# A minibinder against the ribonuclease VapC

The target was the bacterial ribonuclease VapC: MVRYWDTSAVVPLVIDEPETARAKRLADEDPAIAAWWATRTECISALARLRRDGKINSEDEARTRRLLLQLAGQWTEIAPGRRLRERAERLLAVHPLRAADAFQVAAALLWARGKTAGRGFVSFDDRLRKAAAREGFDVLPENGPA

The starting binder was this 71-residue design: RKELTLYVDGVDFRSRNPEAMREQLPFLFPDGNFSGLRTPDDEDDDDLDDEERAARGEAALERFERELEAQ

This is the structural model for those sequences.
Amino acid sequence: MVRYWDTSAVVPLVIDEPETARAKRLADEDPAIAAWWATRTECISALARLRRDGKINSEDEARTRRLLLQLAGQWTEIAPGRRLRERAERLLAVHPLRAADAFQVAAALLWARGKTAGRGFVSFDDRLRKAAAREGFDVLPENGPA
Amino acid sequence: RKELTLYVDGVDFRSRNPEAMREQLPFLFPDGNFSGLRTPDDEDDDDLDDEERAARGEAALERFERELEAQ
């Protein structure tokens, strides 16, 4: 079985965060990841921000980036296209999401072929978790951010 | 490992872990109708009827299985 992982869920797999233990437990249960094409870049952006904020040094950023790219090389990636873009635009009409977040939910919906019951959406972002739940995904972890 | 691509309802699914993609197929196509499935080797033809789409999907599945076994 495969679960969809958004950016907020992938980052704790490669950076020590409060969510890391729960993210790693979910990955141990089912190591196969589906992810949106831009998630890799969004994770790199989050690493760059942590570096600029002084929360990690340049050596830690470089090492973490390498681990991330290695992880991304193994996942099932949903690529951009017209249907995904149109779906994201419709999602913005009904969910309070930023454009980047709408692409995450759109990719997950197309990955699931609209059959979201029993399909996992792994996220620690409250807006994405709410949108995914409203679309019918099983949102993981059940209790969200600690 | 070689990256494999499947098109599902015109959406690109790409992976260097194609076993995980194969494990998803029963959930994506629970009735055994593979009409939405295509490989890069198939023509993207919007004029196909339902029977033609189903036949293309079954051929796409066979190509994917052969490619997976060749790895």

Let's begin with the site. The binder's second strand lay along the target's W75 to A79, pairing backbone to backbone with E77 and A79. Beside it, binder side chains met a hydrophobic patch formed by target I78, L110 and W111, while several others gathered around target R113. The binder's first helix reached target V2.

Every structure here, and every gain, loss or tie, came from computation rather than measurement. Each mutant was made from the running best and compared with it.

## Around target L110 and R113

The first mutant was V8Y/L28I/F29D. All three original binder residues rested against target R113, and L28 also hydrogen-bonded to it through the backbone. The prediction was a large step back from the starting design. No reliable bound arrangement emerged. The edits may have disrupted the nonpolar surroundings of the arginine, but their effects could not be separated.

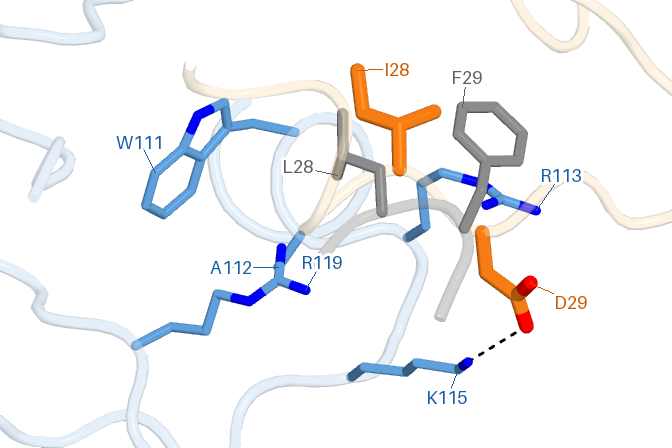
Binder edits L28I/F29D near target W111, R113 and K115, with old side chains gray, new ones orange and target residues blue. In every panel, a dashed line is a polar contact in that particular model; the text follows the consensus of the predictions, so the two can differ.

Next came V11W, replacing a strand valine that sat against target L110. What followed for predicted binding was severe impairment. The model could not place this binder with confidence, perhaps because tryptophan needed far more room than the valine had occupied.

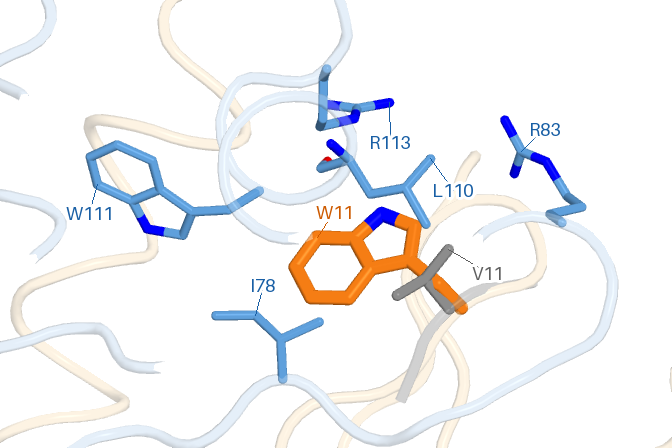
V11W with target I78, R83, L110, W111 and R113.

In D9L/N17D/F29H, the binder gave up an aspartate that formed a salt bridge with target R113 and a backbone hydrogen bond to target R83. N17 had only grazed target Q74, and F29 had leaned on R113. This variant lost much of its predicted affinity and had no dependable pose. Losing the charge pair or the phenyl ring could have contributed.

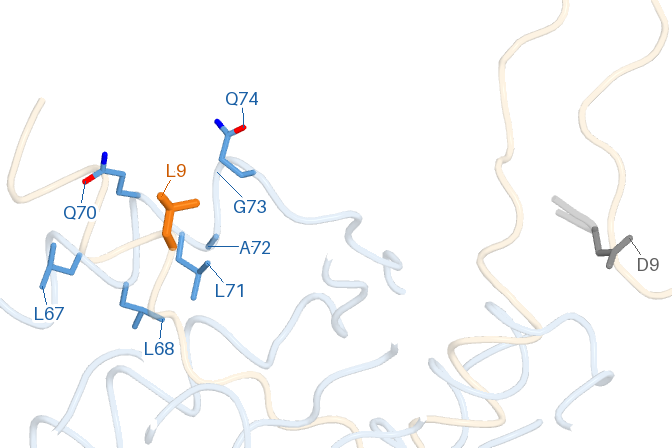
D9L, with the variant laid onto the earlier design's pose, and target residues including Q70, L71, G73 and Q74.

## The binder's first helix and the loop before it

E23A shortened a helix glutamate that just brushed target M1. Here the edit raised predicted binding, and it became the running best. The alanine itself hardly reached target V2, but its neighbors shifted. Binder F27 now lay against V2 and made a backbone hydrogen bond to target R119, and binder L28 met target W111. Binder D9 lost its salt bridge, and D12 its packing on target A79. Alanine favors helices, and it may have helped this one settle against the target.

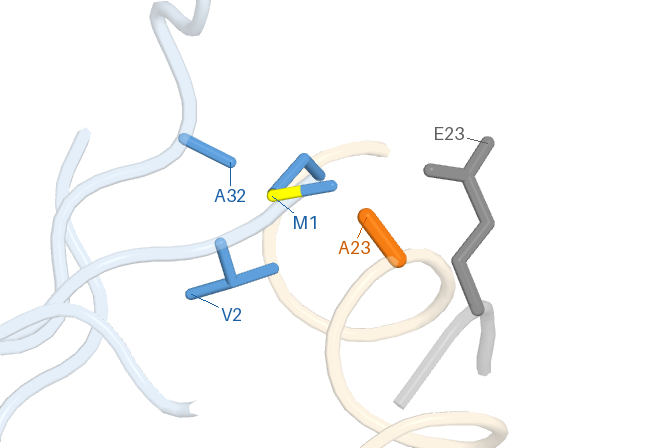
E23A beside target M1, V2 and A32.

Then came G10Y/N17H/L28Y. Binder G10 lightly touched target R83 and L110, N17 now hydrogen-bonded to target Q74, and L28 sat against target W111 and R113. Against the running best, this was a steep predicted decline, with no trustworthy pose. Three larger rings might have crowded the interface, though none could be singled out.

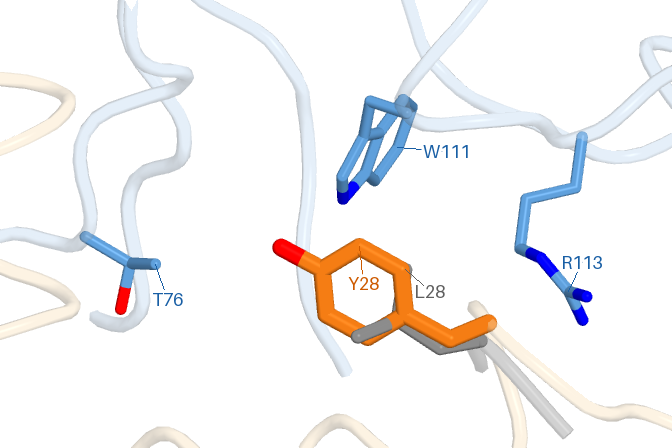
L28Y, with the variant laid onto the earlier design's pose, near target T76, W111 and R113.

R16Y changed a loop arginine that scarcely contacted target G73. The modelled effect on binding was a loss. The tyrosine did pack against G73, and binder D9 recovered its salt bridge, but binder F27 came off target V2 and L28 came off target W111. Those helix contacts may have been worth more than the new ones.

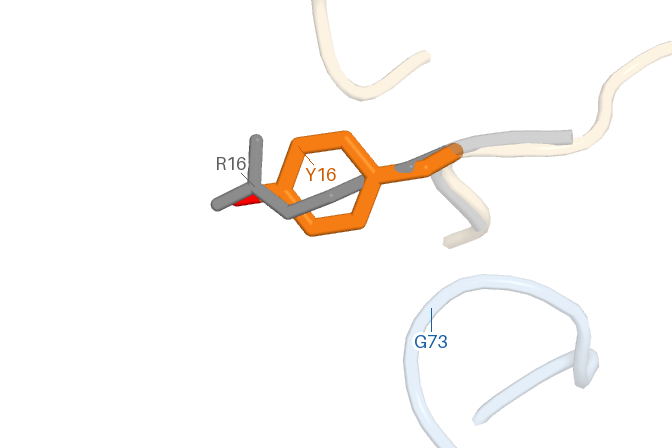
R16Y next to target G73.

Q24Y replaced a helix glutamine that lay on target V2 and T76 and hydrogen-bonded to target W111. This variant's predicted affinity fell sharply. Yet the tyrosine kept those interactions and added packing against W111. Binder F27 shifted toward target W111 and R119, while L28 lost its hold on W111. One reading is that the rigid ring displaced its neighbors.

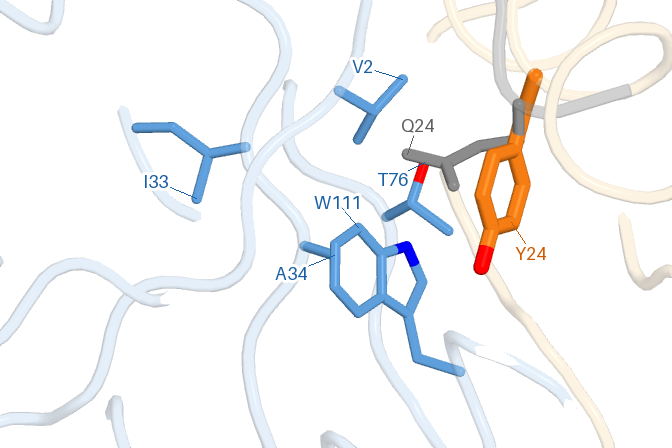
Q24Y among target V2, I33, A34, T76 and W111.

## The paired strand and the loop after the helix

R14Q altered a strand residue that paired through its backbone with target E77 and touched target A79. Here predicted binding held about steady, and the edit was not kept. Glutamine preserved the pairing but lost the A79 contact, suggesting that the backbone did most of the work.

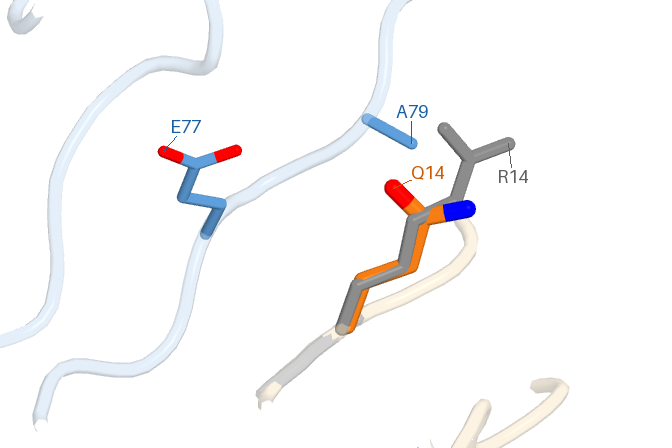
R14Q opposite target E77 and A79.

F29D was then tried alone, removing the binder ring that lay against target R113. The computed result was a major regression from the running best. The aspartate hardly reached R113 and formed no salt bridge, although binder F27 gained contact with target R119. You might expect an acid to suit an arginine, but arginine also offers a flat face and a hydrocarbon stem, which the ring probably exploited.

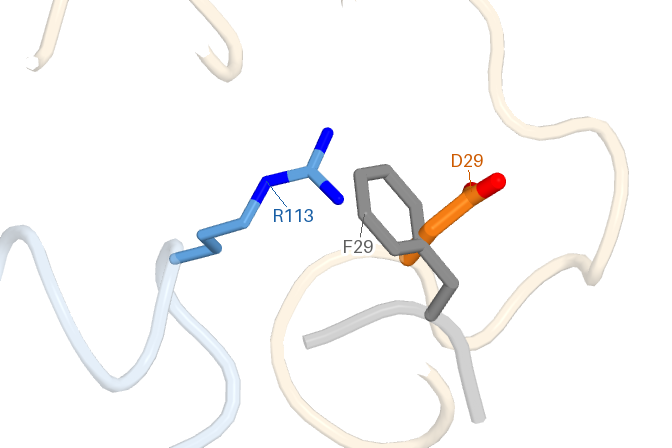
F29D beside target R113.

F13Y/R14A/N17T changed three binder contacts together. F13 nestled against target T76, I78 and W111, R14 paired with target E77, and N17 hydrogen-bonded to target Q74. The consequence was heavy impairment of predicted binding, and no convincing complex formed. A hydroxyl in the hydrophobic patch was one possible cause, as were the weaker strand preference of alanine and the loss of the asparagine.

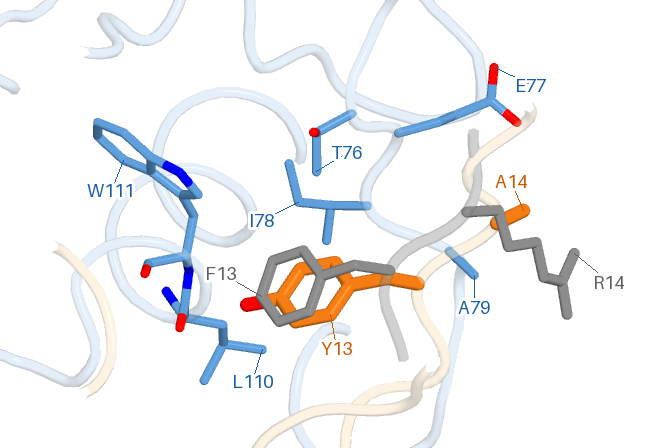
F13Y/R14A facing target T76 to A79, L110 and W111.

D12E lengthened a strand residue whose backbone paired with target A79. This variant roughly kept its predicted affinity and was not carried forward. Glutamate retained the pairing and packed on A79. Binder D9 and R14 gained salt bridges to target R113 and E77, respectively, while binder F27 lost its contacts with target V2 and R119. The gains and losses seemed to cancel.

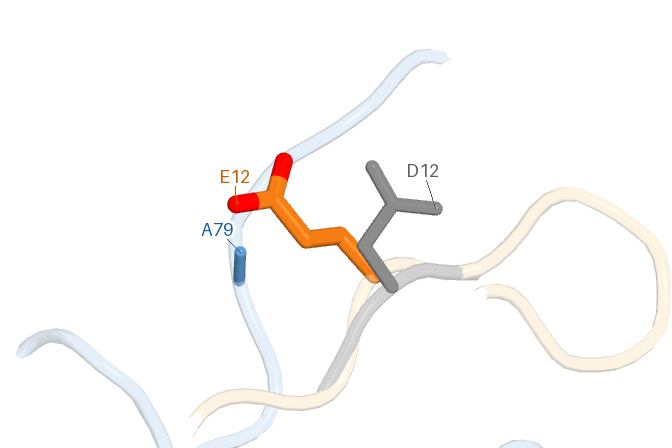
D12E opposite target A79.

## The face of target W111 and the neighboring strand

Q24M returned to the binder glutamine that touched target V2 and T76 and hydrogen-bonded to target W111. Here the edit strengthened predicted binding and joined E23A in the running best. Methionine gave up the hydrogen bond and packed against all three residues. Binder D9 regained its salt bridge and N17 bonded to the backbone of target Q74, though F13 slipped off target T76. A flexible nonpolar chain probably fitted where tyrosine had not, since binder L28 stayed on W111 this time.

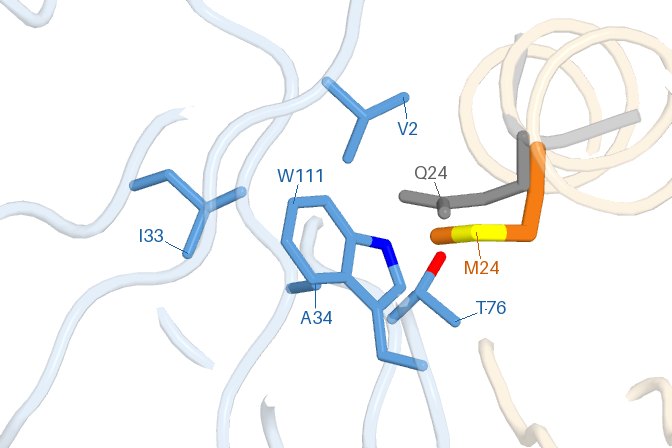
Q24M among target V2, I33, A34, T76 and W111.

In K2R/D12S/F34E, only binder D12 had a steady target contact, its backbone pairing with A79. The prediction put this mutant far behind the running best. Serine kept the pairing, and binder D31 gained a salt bridge to target K115, but L28 lost its packing on target R113. The contacts did little to explain so large a drop. Replacing F34 with a charge might have disturbed the binder's own fold.

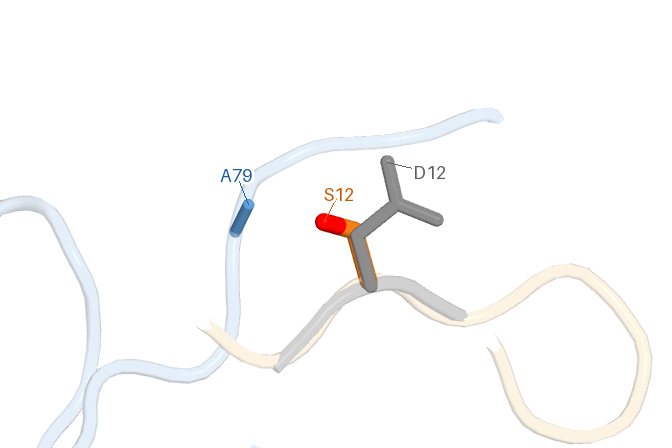
D12S opposite target A79.

D12Y/R14N/F29L changed the binder residues paired with target A79 and E77, along with the ring on target R113. What followed was a large loss of modelled binding. Both backbone pairings survived, but N14 no longer packed on A79 and L29 only skimmed R113. That echoed F29D, although the strand edits could have shared responsibility.

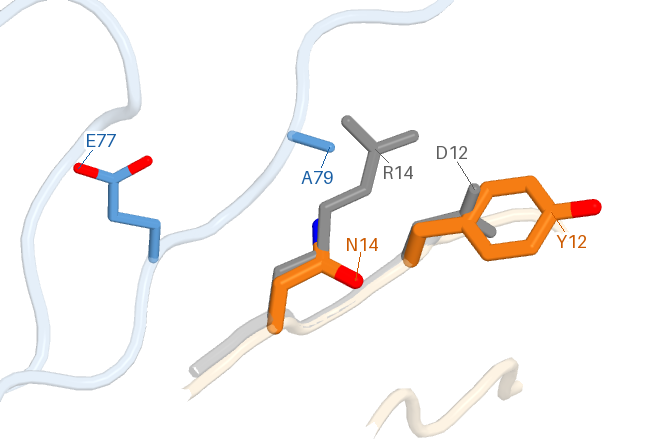
R14N/D12Y opposite target E77 and A79.

D12S/F27A/T39S came next. Binder D12 paired with target A79, F27 touched target V2, W111 and R119, and T39 had no lasting target contact. This variant gained predicted affinity, and all three edits entered the running best. Serine kept the strand pairing. A27 retained the V2 contact and the backbone hydrogen bond to R119, and binder D31 formed a salt bridge with target K115. The ring at 27 was apparently dispensable, but no single edit could claim the gain. D12S had now appeared in both a losing and a winning mutant, pointing to K2R or F34E for the earlier loss.

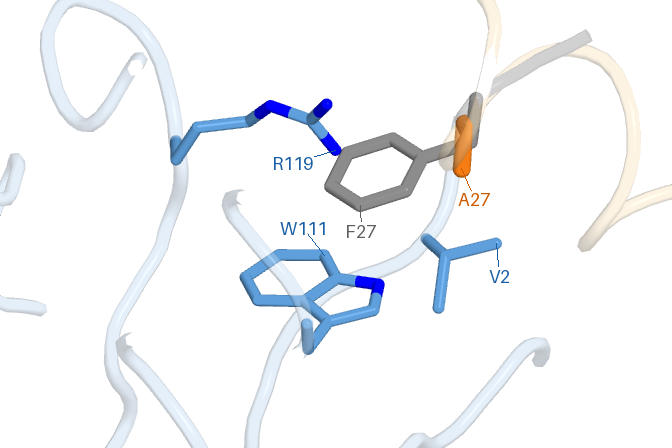
F27A near target V2, W111 and R119.

R16G removed the binder side chain that had only grazed target G73. Here the edit lowered predicted binding drastically. Glycine made a backbone hydrogen bond with G73, but binder R14 lost its packing on target A79, S15 its packing on target T76, and N17 its bond to the backbone of target Q74. As with tyrosine, closer contact with G73 seemed to come at the expense of other interactions.

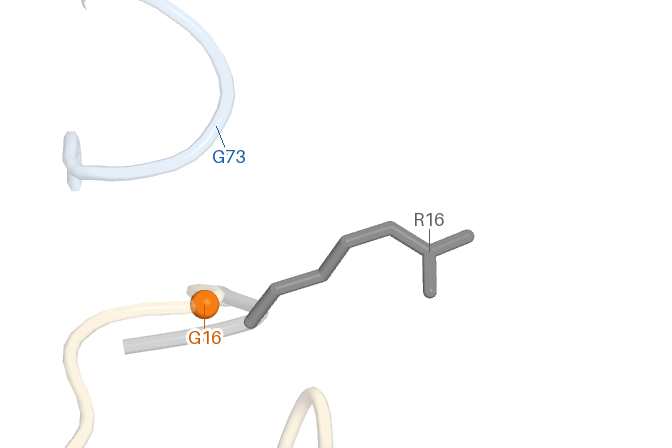
R16G next to target G73.

## The whole interface

The best design overall carried D12S/E23A/Q24M/F27A/T39S. It was predicted to bind far better than the start, with a confidently modelled interface.

Its sequence was: RKELTLYVDGVSFRSRNPEAMRAMLPALFPDGNFSGLRSPDDEDDDDLDDEERAARGEAALERFERELEAQ

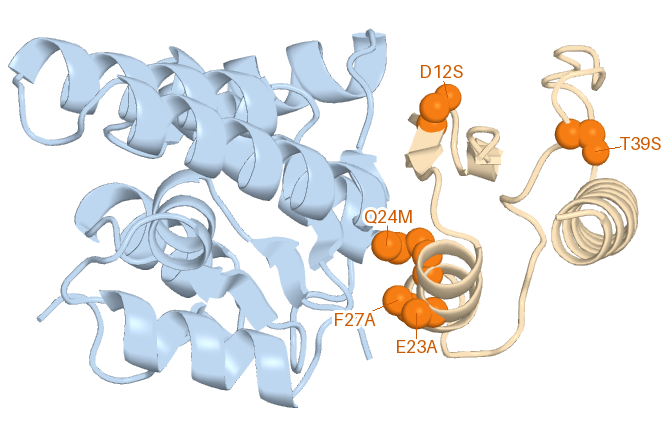
The final complex, with the target pale blue, the binder pale orange and the side chains that differ from the start as orange spheres.

So what did this target want? The predictions favored a binder strand paired with target E77 and A79. Binder positions 12 and 14 supplied backbone hydrogen bonds and tolerated modest side-chain changes. The hydrophobic patch was served by a compact valine at 11 and by F13, while S15 and N17 hydrogen-bonded to target W75 and Q74.

On the helix, the predictions favored alanine at 23 and flexible, nonpolar methionine at 24, with room for alanine at 27. Target R113 was surrounded by binder V8, L28 and the ring of F29, with D9 supplying an opposite charge, and binder D31 paired with target K115. Of the residues around R113, only F29 was tested alone.

The predictions argued against tryptophan at 11, tyrosine at 24, aspartate at 29, and either tyrosine or glycine in place of R16. Throughout, a new contact was no guarantee of better predicted binding, particularly when neighboring residues lost theirs.